Engineer: How can a small protein cover a helical surface where exposed hydrocarbon lies among polar and charged side chains that prefer water? That is the problem at this site on an archaeal 6,7-dimethyl-8-ribityllumazine synthase.

The target sequence: MGMSSHTSNDNAATNTIRLGVVVAEFNGEITSSMLERACNHAKELNAEIRYICYVPGTFDMPLFVADLLSKDDVDAVVTLGAVIKGETMHDEIVALNASRLIADLALRYGKPVALGISGPGMNYEQAVDRINPVSTRAVSAAVNMVKRLRMLRSKGNGKGKGKGKGIDSNREDAGTIVIR

The starting 72-residue minibinder: SDNFPGDDPYSLFRAAFKSNLKGDKERYKRAFKRGEEAYERDIKNGKEPSISEEDLKPARTLHNALKKFGVV

Predicted structure:
């Protein structure tokens, strides 16, 4: 009698990774394709996308990222956006500020945020070329970071030095625990 | 007493966000405030500001987020 409620109650035992996605409407031809690729890749990794939040632009992301990170049913957040050369306040300095704030939020909530924001400083053709690699790498990074953090947080307390069991993501070294 | 690279709105907002990347919260606050004052001055005087209202909106959104999370 495999009840899904038992699996839900054992957070670490479920291994189902639940993602929140924040996607910018600005450059929506690019970002809607990025979202499609991200959703497909999350399926391939057996990750669930629990929330998809549309925001006007990359600079609107931090509030939604913070709210998603605060949710008990979100393990990581993926951001999807594109910043194309020639935008005045969408240039490198402003984009870096938004990305830095998002990174700070990941540390504050103790959950990964993967930056699937291409640019700044690219033209439209480059943005199209980067749709697949940027969006799929962001999803992979979010999923892998959740798995690795779960391993790290479960092992540090038990003195799990790679000798206990053949853990797939850990290497057996003499006294060194490797999270991979 | 701050020596900003320009006194137009665009230059002042960029100086603010550069200051934030360097961790200089006080310079950020002064530059951002002066950028908003320069924008309002330009509008009042019938001068076209160096940024549009559409571009100012993202700068204000990011500013408010930085304040909300205690970065500045």
């Amino acid at each position: 009698m495999g009840m899904s409620s038992h699996t839900s109650n054992d957070n670490a035992a479920t291994n189902t990774i639940r993602l929140g996605v924040v996607v910018a409407e600005f450059n929506g031809e690019i970002t809607s394709s990025m979202l499609e690729r991200a959703c497909n890749h999350a399926k391939e990794l057996n990750a669930e996308i629990r929330y998809i939040c549309y925001v006007p632009g990359t600079f609107d992301m931090p509030l939604f990222v913070a709210d998603l990170l605060s949710k008990d049913d979100v393990d990581a957040v993926v951001t999807l956006g594109a910043v194309i050369k020639g935008e005045t306040m969408h240039d490198e300095i402003v984009a870096l500020n938004a990305s830095r704030l998002i990174a700070d939020l990941a540390l504050r909530y103790g959950k990964p945020v993967a930056l699937g924001i291409s640019g700044p400083g690219m033209n439209y053709e480059q943005a199209v070329d980067r749709i697949n690699p940027v969006s799929t790498r962001a999803v992979s990074a979010a999923v892998n970071m959740v798995k690795r953090l779960r391993m790290l947080r479960s092992k540090g307390n038990g003195k799990g030095k790679g000798k206990g069991k053949g853990i797939d993501s850990n290497r057996e070294d003499a006294g060194t625990i490797v999270i991979r | 007493s701050d020596n900003f690279p320009g006194d137009d709105p665009y230059s002042l907002f960029r100086a603010a966000f550069k200051s934030n990347l360097k961790g200089d919260k006080e310079r950020y606050k002064r530059a951002f405030k002066r950028g908003e004052e320069a924008y309002e001055r330009d509008i009042k005087n019938g001068k076209e500001p160096s940024i549009s209202e559409e571009d100012l909106k993202p700068a204000r959104t990011l500013h408010n987020a930085l304040k909300k999370f205690g970065v500045v």

Analyst: Every structure and outcome here comes from computation, and none from measurement. Each trial mutates the template, meaning the best binder so far.

Engineer: How would you characterise the impact of F to L at position 17, with L to Y at position 62, on the bound state?

Analyst: It is predicted to be destabilised. Binder F17, in helix 1, lies against target I93, V94 and N97, while binder L62, in helix 3, meets target V94, N97 and A98. The variant cannot be placed reliably; shrinking one side chain and enlarging the other may spoil their shared fit.

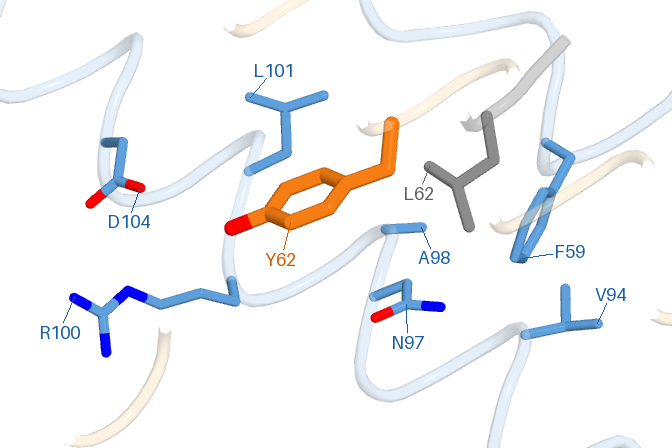
L to Y at position 62 near target V94, N97 and A98, with the old side chain gray, the new orange and target residues blue. These views use one predicted model apiece and draw its polar contacts as dashes; the description keeps to bonds found in a majority of the models.

Engineer: Do L to Q at position 21 and F to K at position 69 damage the interface?

Analyst: Yes, predicted binding suffers greatly. Binder L21 rests on target L96 and N97, and binder F69 covers target L63, A66, L101 and L105. No dependable arrangement emerges, plausibly because polar groups replace hydrocarbon at both patches.

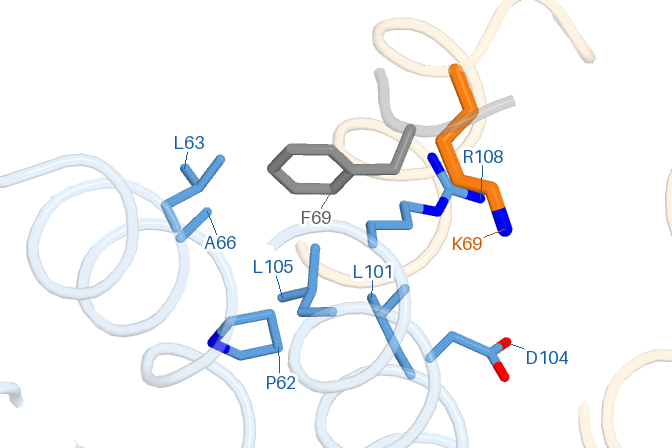
F to K at position 69, overlaid on the template's pose near target L63, L101 and L105.

Engineer: True or false: R to E at position 14, with F to L at position 69, makes a weaker binder.

Analyst: False, it is predicted to be much stronger, and becomes the template. Binder position 14 gives up its contact with target I93. Binder L69 retains target L63, L101 and L105 and the backbone hydrogen bond to target R108. Leucine may fit this patch more comfortably, but neither mutation is tested alone.

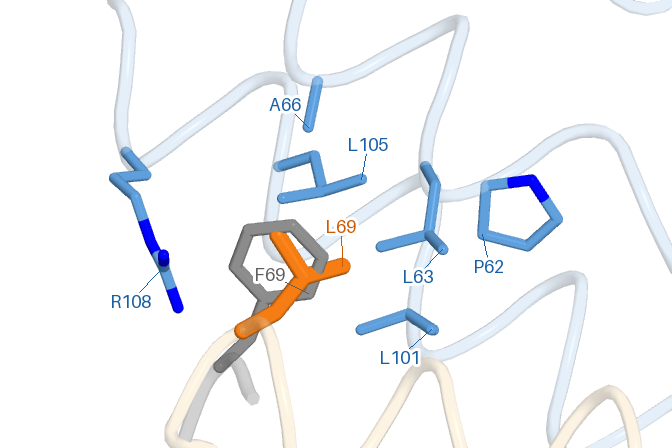
F to L at position 69, beside target L63, L101, L105 and R108.

Engineer: Do Y to Q at position 10 and A to T at position 59 strengthen or weaken the complex?

Analyst: They weaken it in the model. Binder Y10, in helix 1, leans on target M89 and H90, whereas glutamine only grazes H90. Threonine, in helix 3, adds little contact, so losing the aromatic ring may go uncompensated.

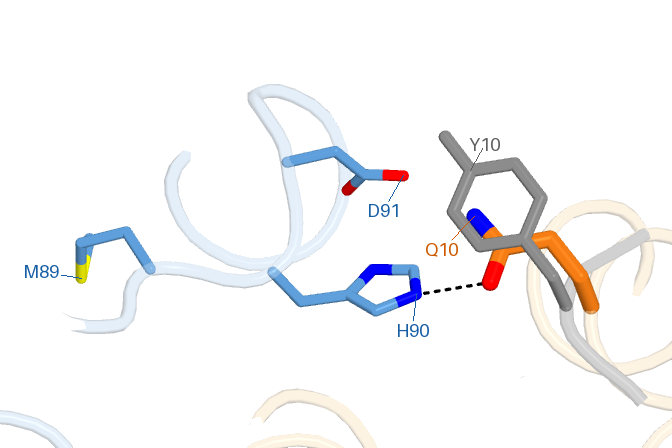
Y to Q at position 10, beside target M89, H90 and D91.

Engineer: How do D to H at position 55 and L to K at position 69 affect the bound state?

Analyst: The modelled state is greatly destabilised. Binder D55 sits against target T88 and H90, and binder L69 among three target leucines. The variant's placement is uncertain, but burying lysine's charge there would probably be costly.

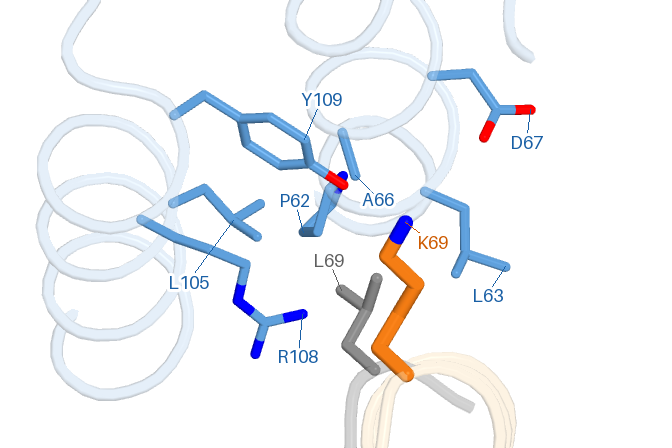
L to K at position 69, overlaid on the template's pose near target L63, A66 and L105.

Engineer: Can you tell me whether L to I at position 62 and V to E at position 71 damage the interface?

Analyst: No, binding is expected to benefit, and both mutations are kept. Binder I62 exchanges target N97 for target F59. In the binder's terminal loop, V71 only skims the surface, whereas E71 lies on target L101 and forms a salt bridge with target R108, despite the target's acidic D104 nearby. Either change could contribute.

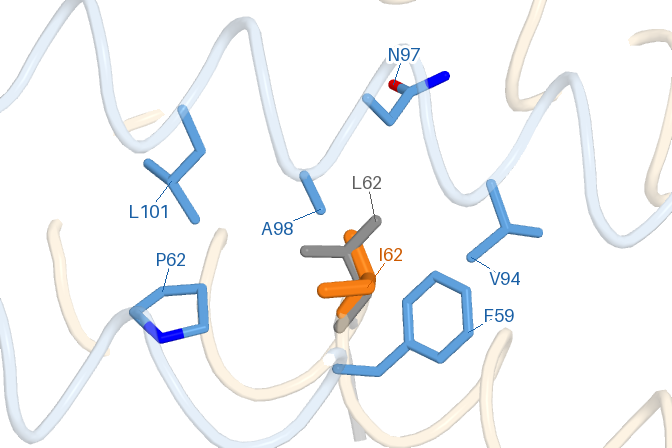
L to I at position 62, beside target F59, V94, N97 and A98.

Engineer: True or false: L to S at position 21, with P to L at position 58, weakens binding.

Analyst: True, predicted binding is far weaker. Binder L21 spans target I93, L96, N97 and R100, and binder P58 meets target F59. Without a trustworthy pose, I can only infer that serine covers too little or that leucine fits poorly in proline's place.

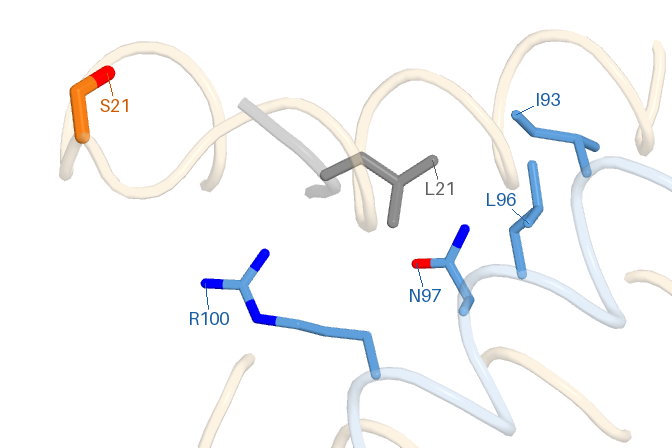
L to S at position 21, overlaid on the template's pose near target L96, N97 and R100.

Engineer: Do D to A at position 55 and A to F at position 59 strengthen or weaken the complex?

Analyst: They strengthen the computed complex, giving a new template. Both old side chains hardly reach the target. Now binder A55 touches target M89, and binder F59 covers target D91, I93 and V94. The ring plausibly fills unused space, while alanine removes a charge near the target's acidic loop.

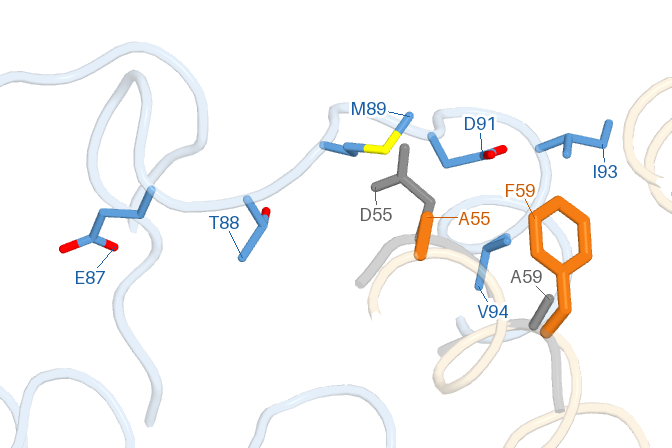
A to F at position 59 and D to A at position 55, beside target M89, D91, I93 and V94.

Engineer: What do E to R at position 14 and E to D at position 71 do to the bound state?

Analyst: It is essentially unaltered in the prediction, so the template stays. Binder R14 gains a salt bridge to target D91, while the shorter binder D71 loses the one to target R108. The effects may cancel.

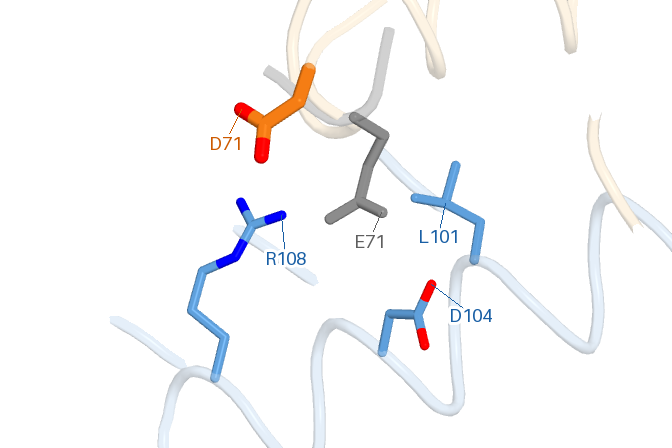
E to D at position 71, beside target L101, D104 and R108.

Engineer: Do N to E at position 20 and A to L at position 55 harm the interface?

Analyst: Yes, binding is expected to suffer badly. Binder position 20 trades a hydrogen bond with target N97 for a salt bridge with target R100, and binder L21 loses its backbone bond to that arginine. Binder position 55 shifts from target M89 to H90. The added charge pairing apparently cannot repay these disruptions.

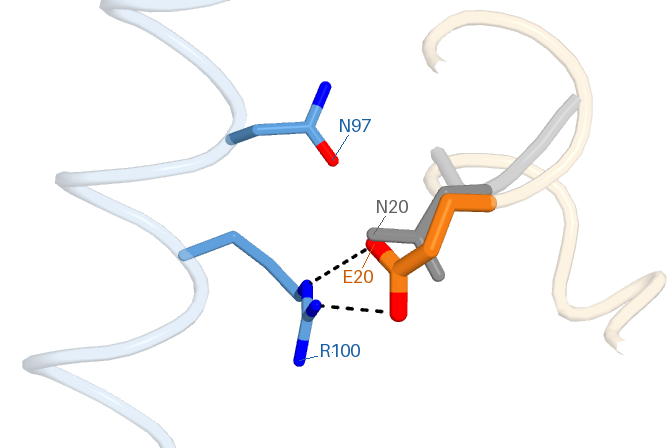
N to E at position 20, beside target N97 and R100.

Engineer: True or false: A to W at position 55, with I to M at position 62, makes a weaker binder.

Analyst: True, it is modelled as much weaker. Tryptophan meets target T88 and H90 instead of M89, methionine leaves target F59 for N97, and binder F17 loses target V94. The longer side chains may disturb neighbouring packing.

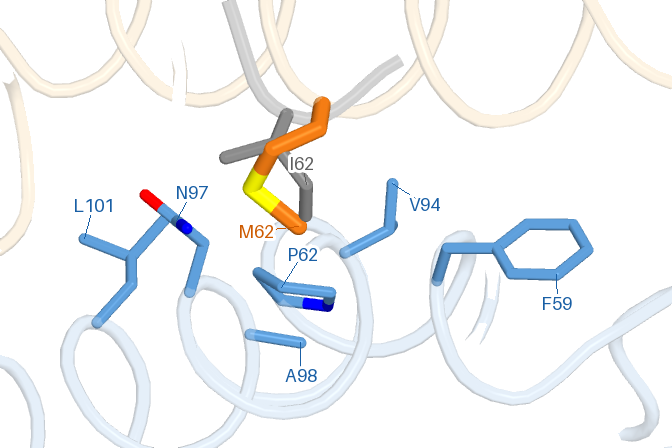
I to M at position 62, beside target F59, N97 and A98.

Engineer: Do F to V at position 59 and T to S at position 61 strengthen or weaken the complex?

Analyst: They are predicted to weaken it sharply. Valine merely brushes target V94, where the ring also reaches target D91 and I93. Serine hydrogen-bonds to target D60 but lacks threonine's contact with target F59. Both mutations remove nonpolar surface, a likely cause.

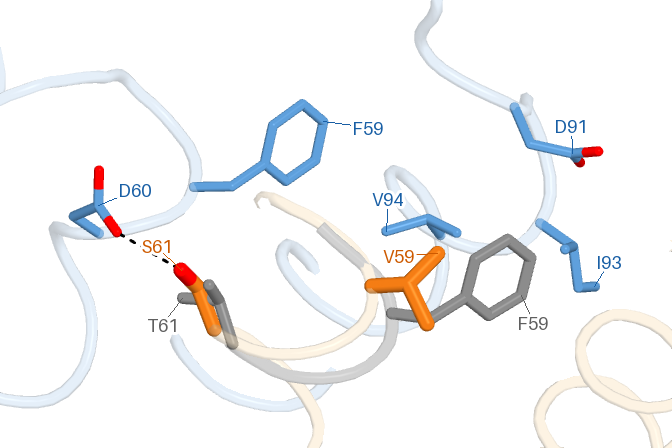
F to V at position 59 and T to S at position 61, beside target F59, D60, I93 and V94.

Engineer: How would you describe the bound state after P to H at position 58 and E to F at position 71?

Analyst: It is strongly destabilised in the model. Histidine hydrogen-bonds to target D91, while binder Y10 loses its own bond there and binder F59 loses target I93. Binder F71 spreads over target L101, D104, L105 and R108 but cannot form a salt bridge. The losses seem to outweigh the gains.

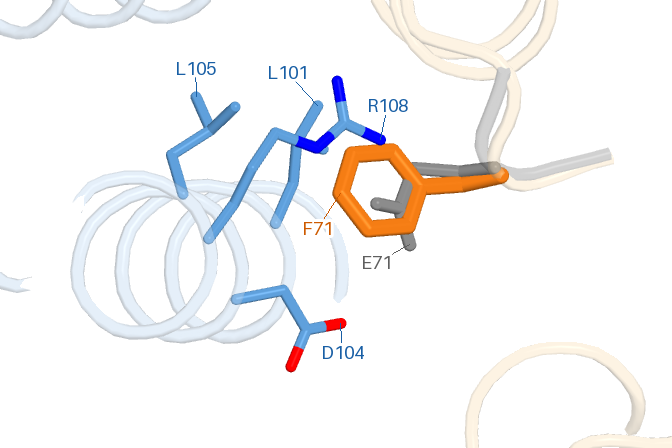
E to F at position 71, beside target L101, D104, L105 and R108.

Engineer: Would Y to V at position 10 and F to W at position 59 damage the interface?

Analyst: Yes, predicted binding suffers. Valine cannot replace tyrosine's hydrogen bond to target D91, and tryptophan keeps target D91 and V94 but misses I93. Either loss could matter.

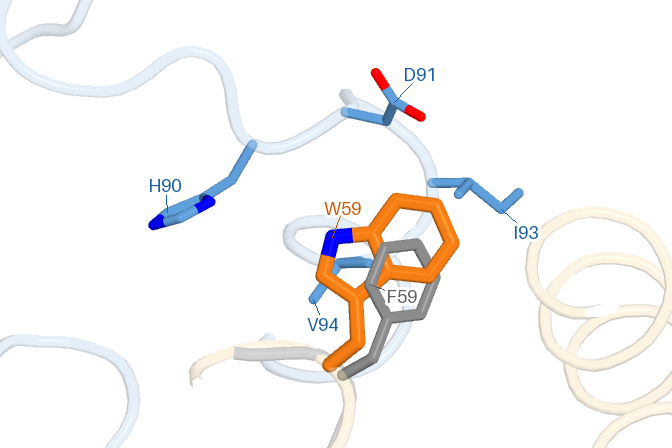
F to W at position 59, beside target D91, I93 and V94.

Engineer: True or false: F to D at position 17, with F to Y at position 59, weakens binding.

Analyst: True, computed binding is far weaker. Both template rings contact target I93 and V94. The variant has no convincing placement, perhaps because aspartate is costly to bury against those residues; tyrosine's share is unknown.

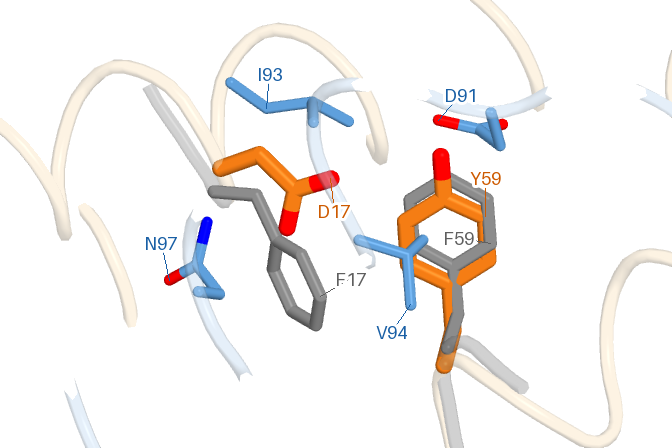
F to D at position 17 and F to Y at position 59, overlaid on the template's pose near target D91, I93, V94 and N97.

Engineer: Do E to K at position 14 and F to Y at position 17 strengthen or weaken the complex?

Analyst: They weaken it greatly in the prediction. Binder E14 scarcely reaches target I93, whereas binder F17 nestles against target I93, V94 and N97. An added hydroxyl may be unwelcome there, but the variant's pose is unresolved and the charge reversal could also matter.

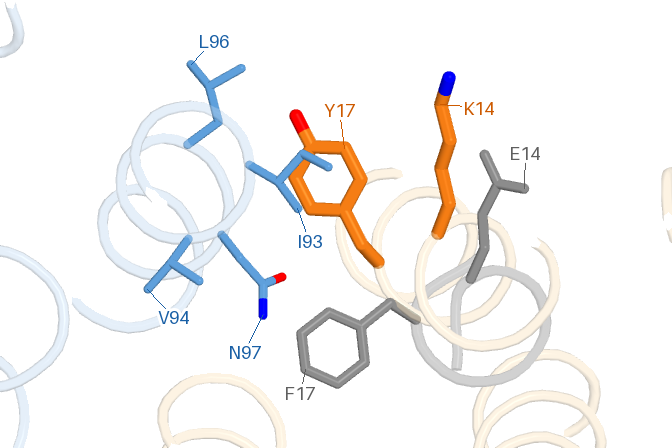
F to Y at position 17 and E to K at position 14, beside target I93, V94 and N97.

Engineer: What impact do L to V at position 21 and F to V at position 59 have on the bound state?

Analyst: It is expected to be heavily destabilised. Binder V21 keeps target L96 but loses N97 and R100, including the backbone bond. Binder V59 only grazes target V94. Valine seems too short at both positions.

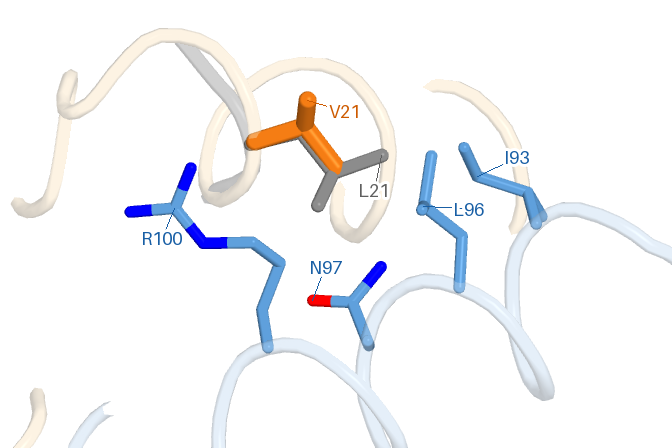
L to V at position 21, beside target L96, N97 and R100.

Engineer: Do F to D at position 17 and A to V at position 55 damage the interface?

Analyst: Yes, modelled binding suffers severely. Aspartate replaces the ring covering target I93 and V94, and valine adds bulk where alanine meets target M89. No reliable pose results, so a mismatch between charge and hydrocarbon remains an inference.

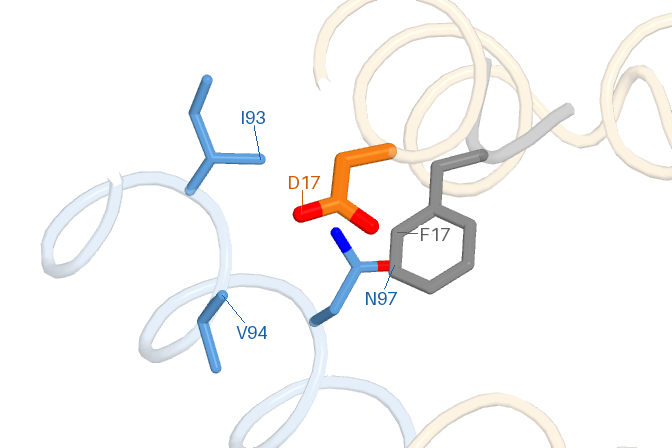
F to D at position 17, beside target I93, V94 and N97.

Engineer: Which design is best overall?

Analyst: The template carrying R to E at position 14, D to A at position 55, A to F at position 59, L to I at position 62, F to L at position 69 and V to E at position 71. Its predicted binding is far better than the starting design's, with a confidently modelled interface.

Its sequence: SDNFPGDDPYSLFEAAFKSNLKGDKERYKRAFKRGEEAYERDIKNGKEPSISEEALKPFRTIHNALKKLGEV

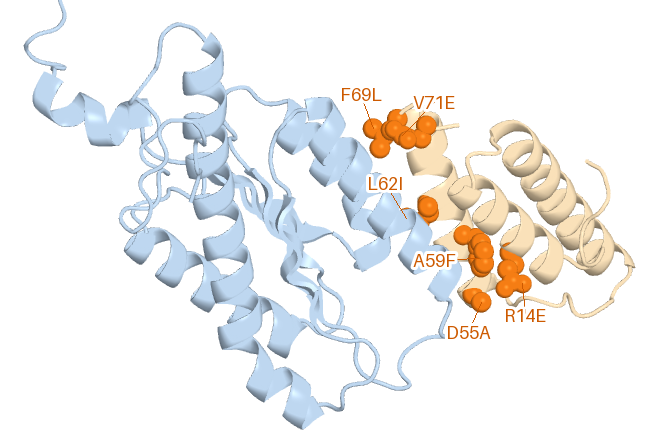
The whole final complex, with the target pale blue, the binder pale orange and side chains that differ from the start as orange spheres.

Engineer: What does this target want from a binder?

Analyst: The predictions favor closely fitted nonpolar side chains on two binder helices: phenylalanines at positions 17 and 59 over target I93 and V94, leucine at 21 against target L96, isoleucine at 62 by target F59 and A98, and leucine at 69 among target L63, L101 and L105. Compact binder residues A55, P58 and T61 complete the packing. Around it, the favored design pairs binder Y10, N20 and E71 with target D91, N97 and R108, respectively.

Because the mutations come in pairs, individual preferences remain inferences. Still, the predictions argue against charge at binder positions 17, 20 and 69, short or polar side chains at 21, valine at 59, and extra bulk at 55 and 58.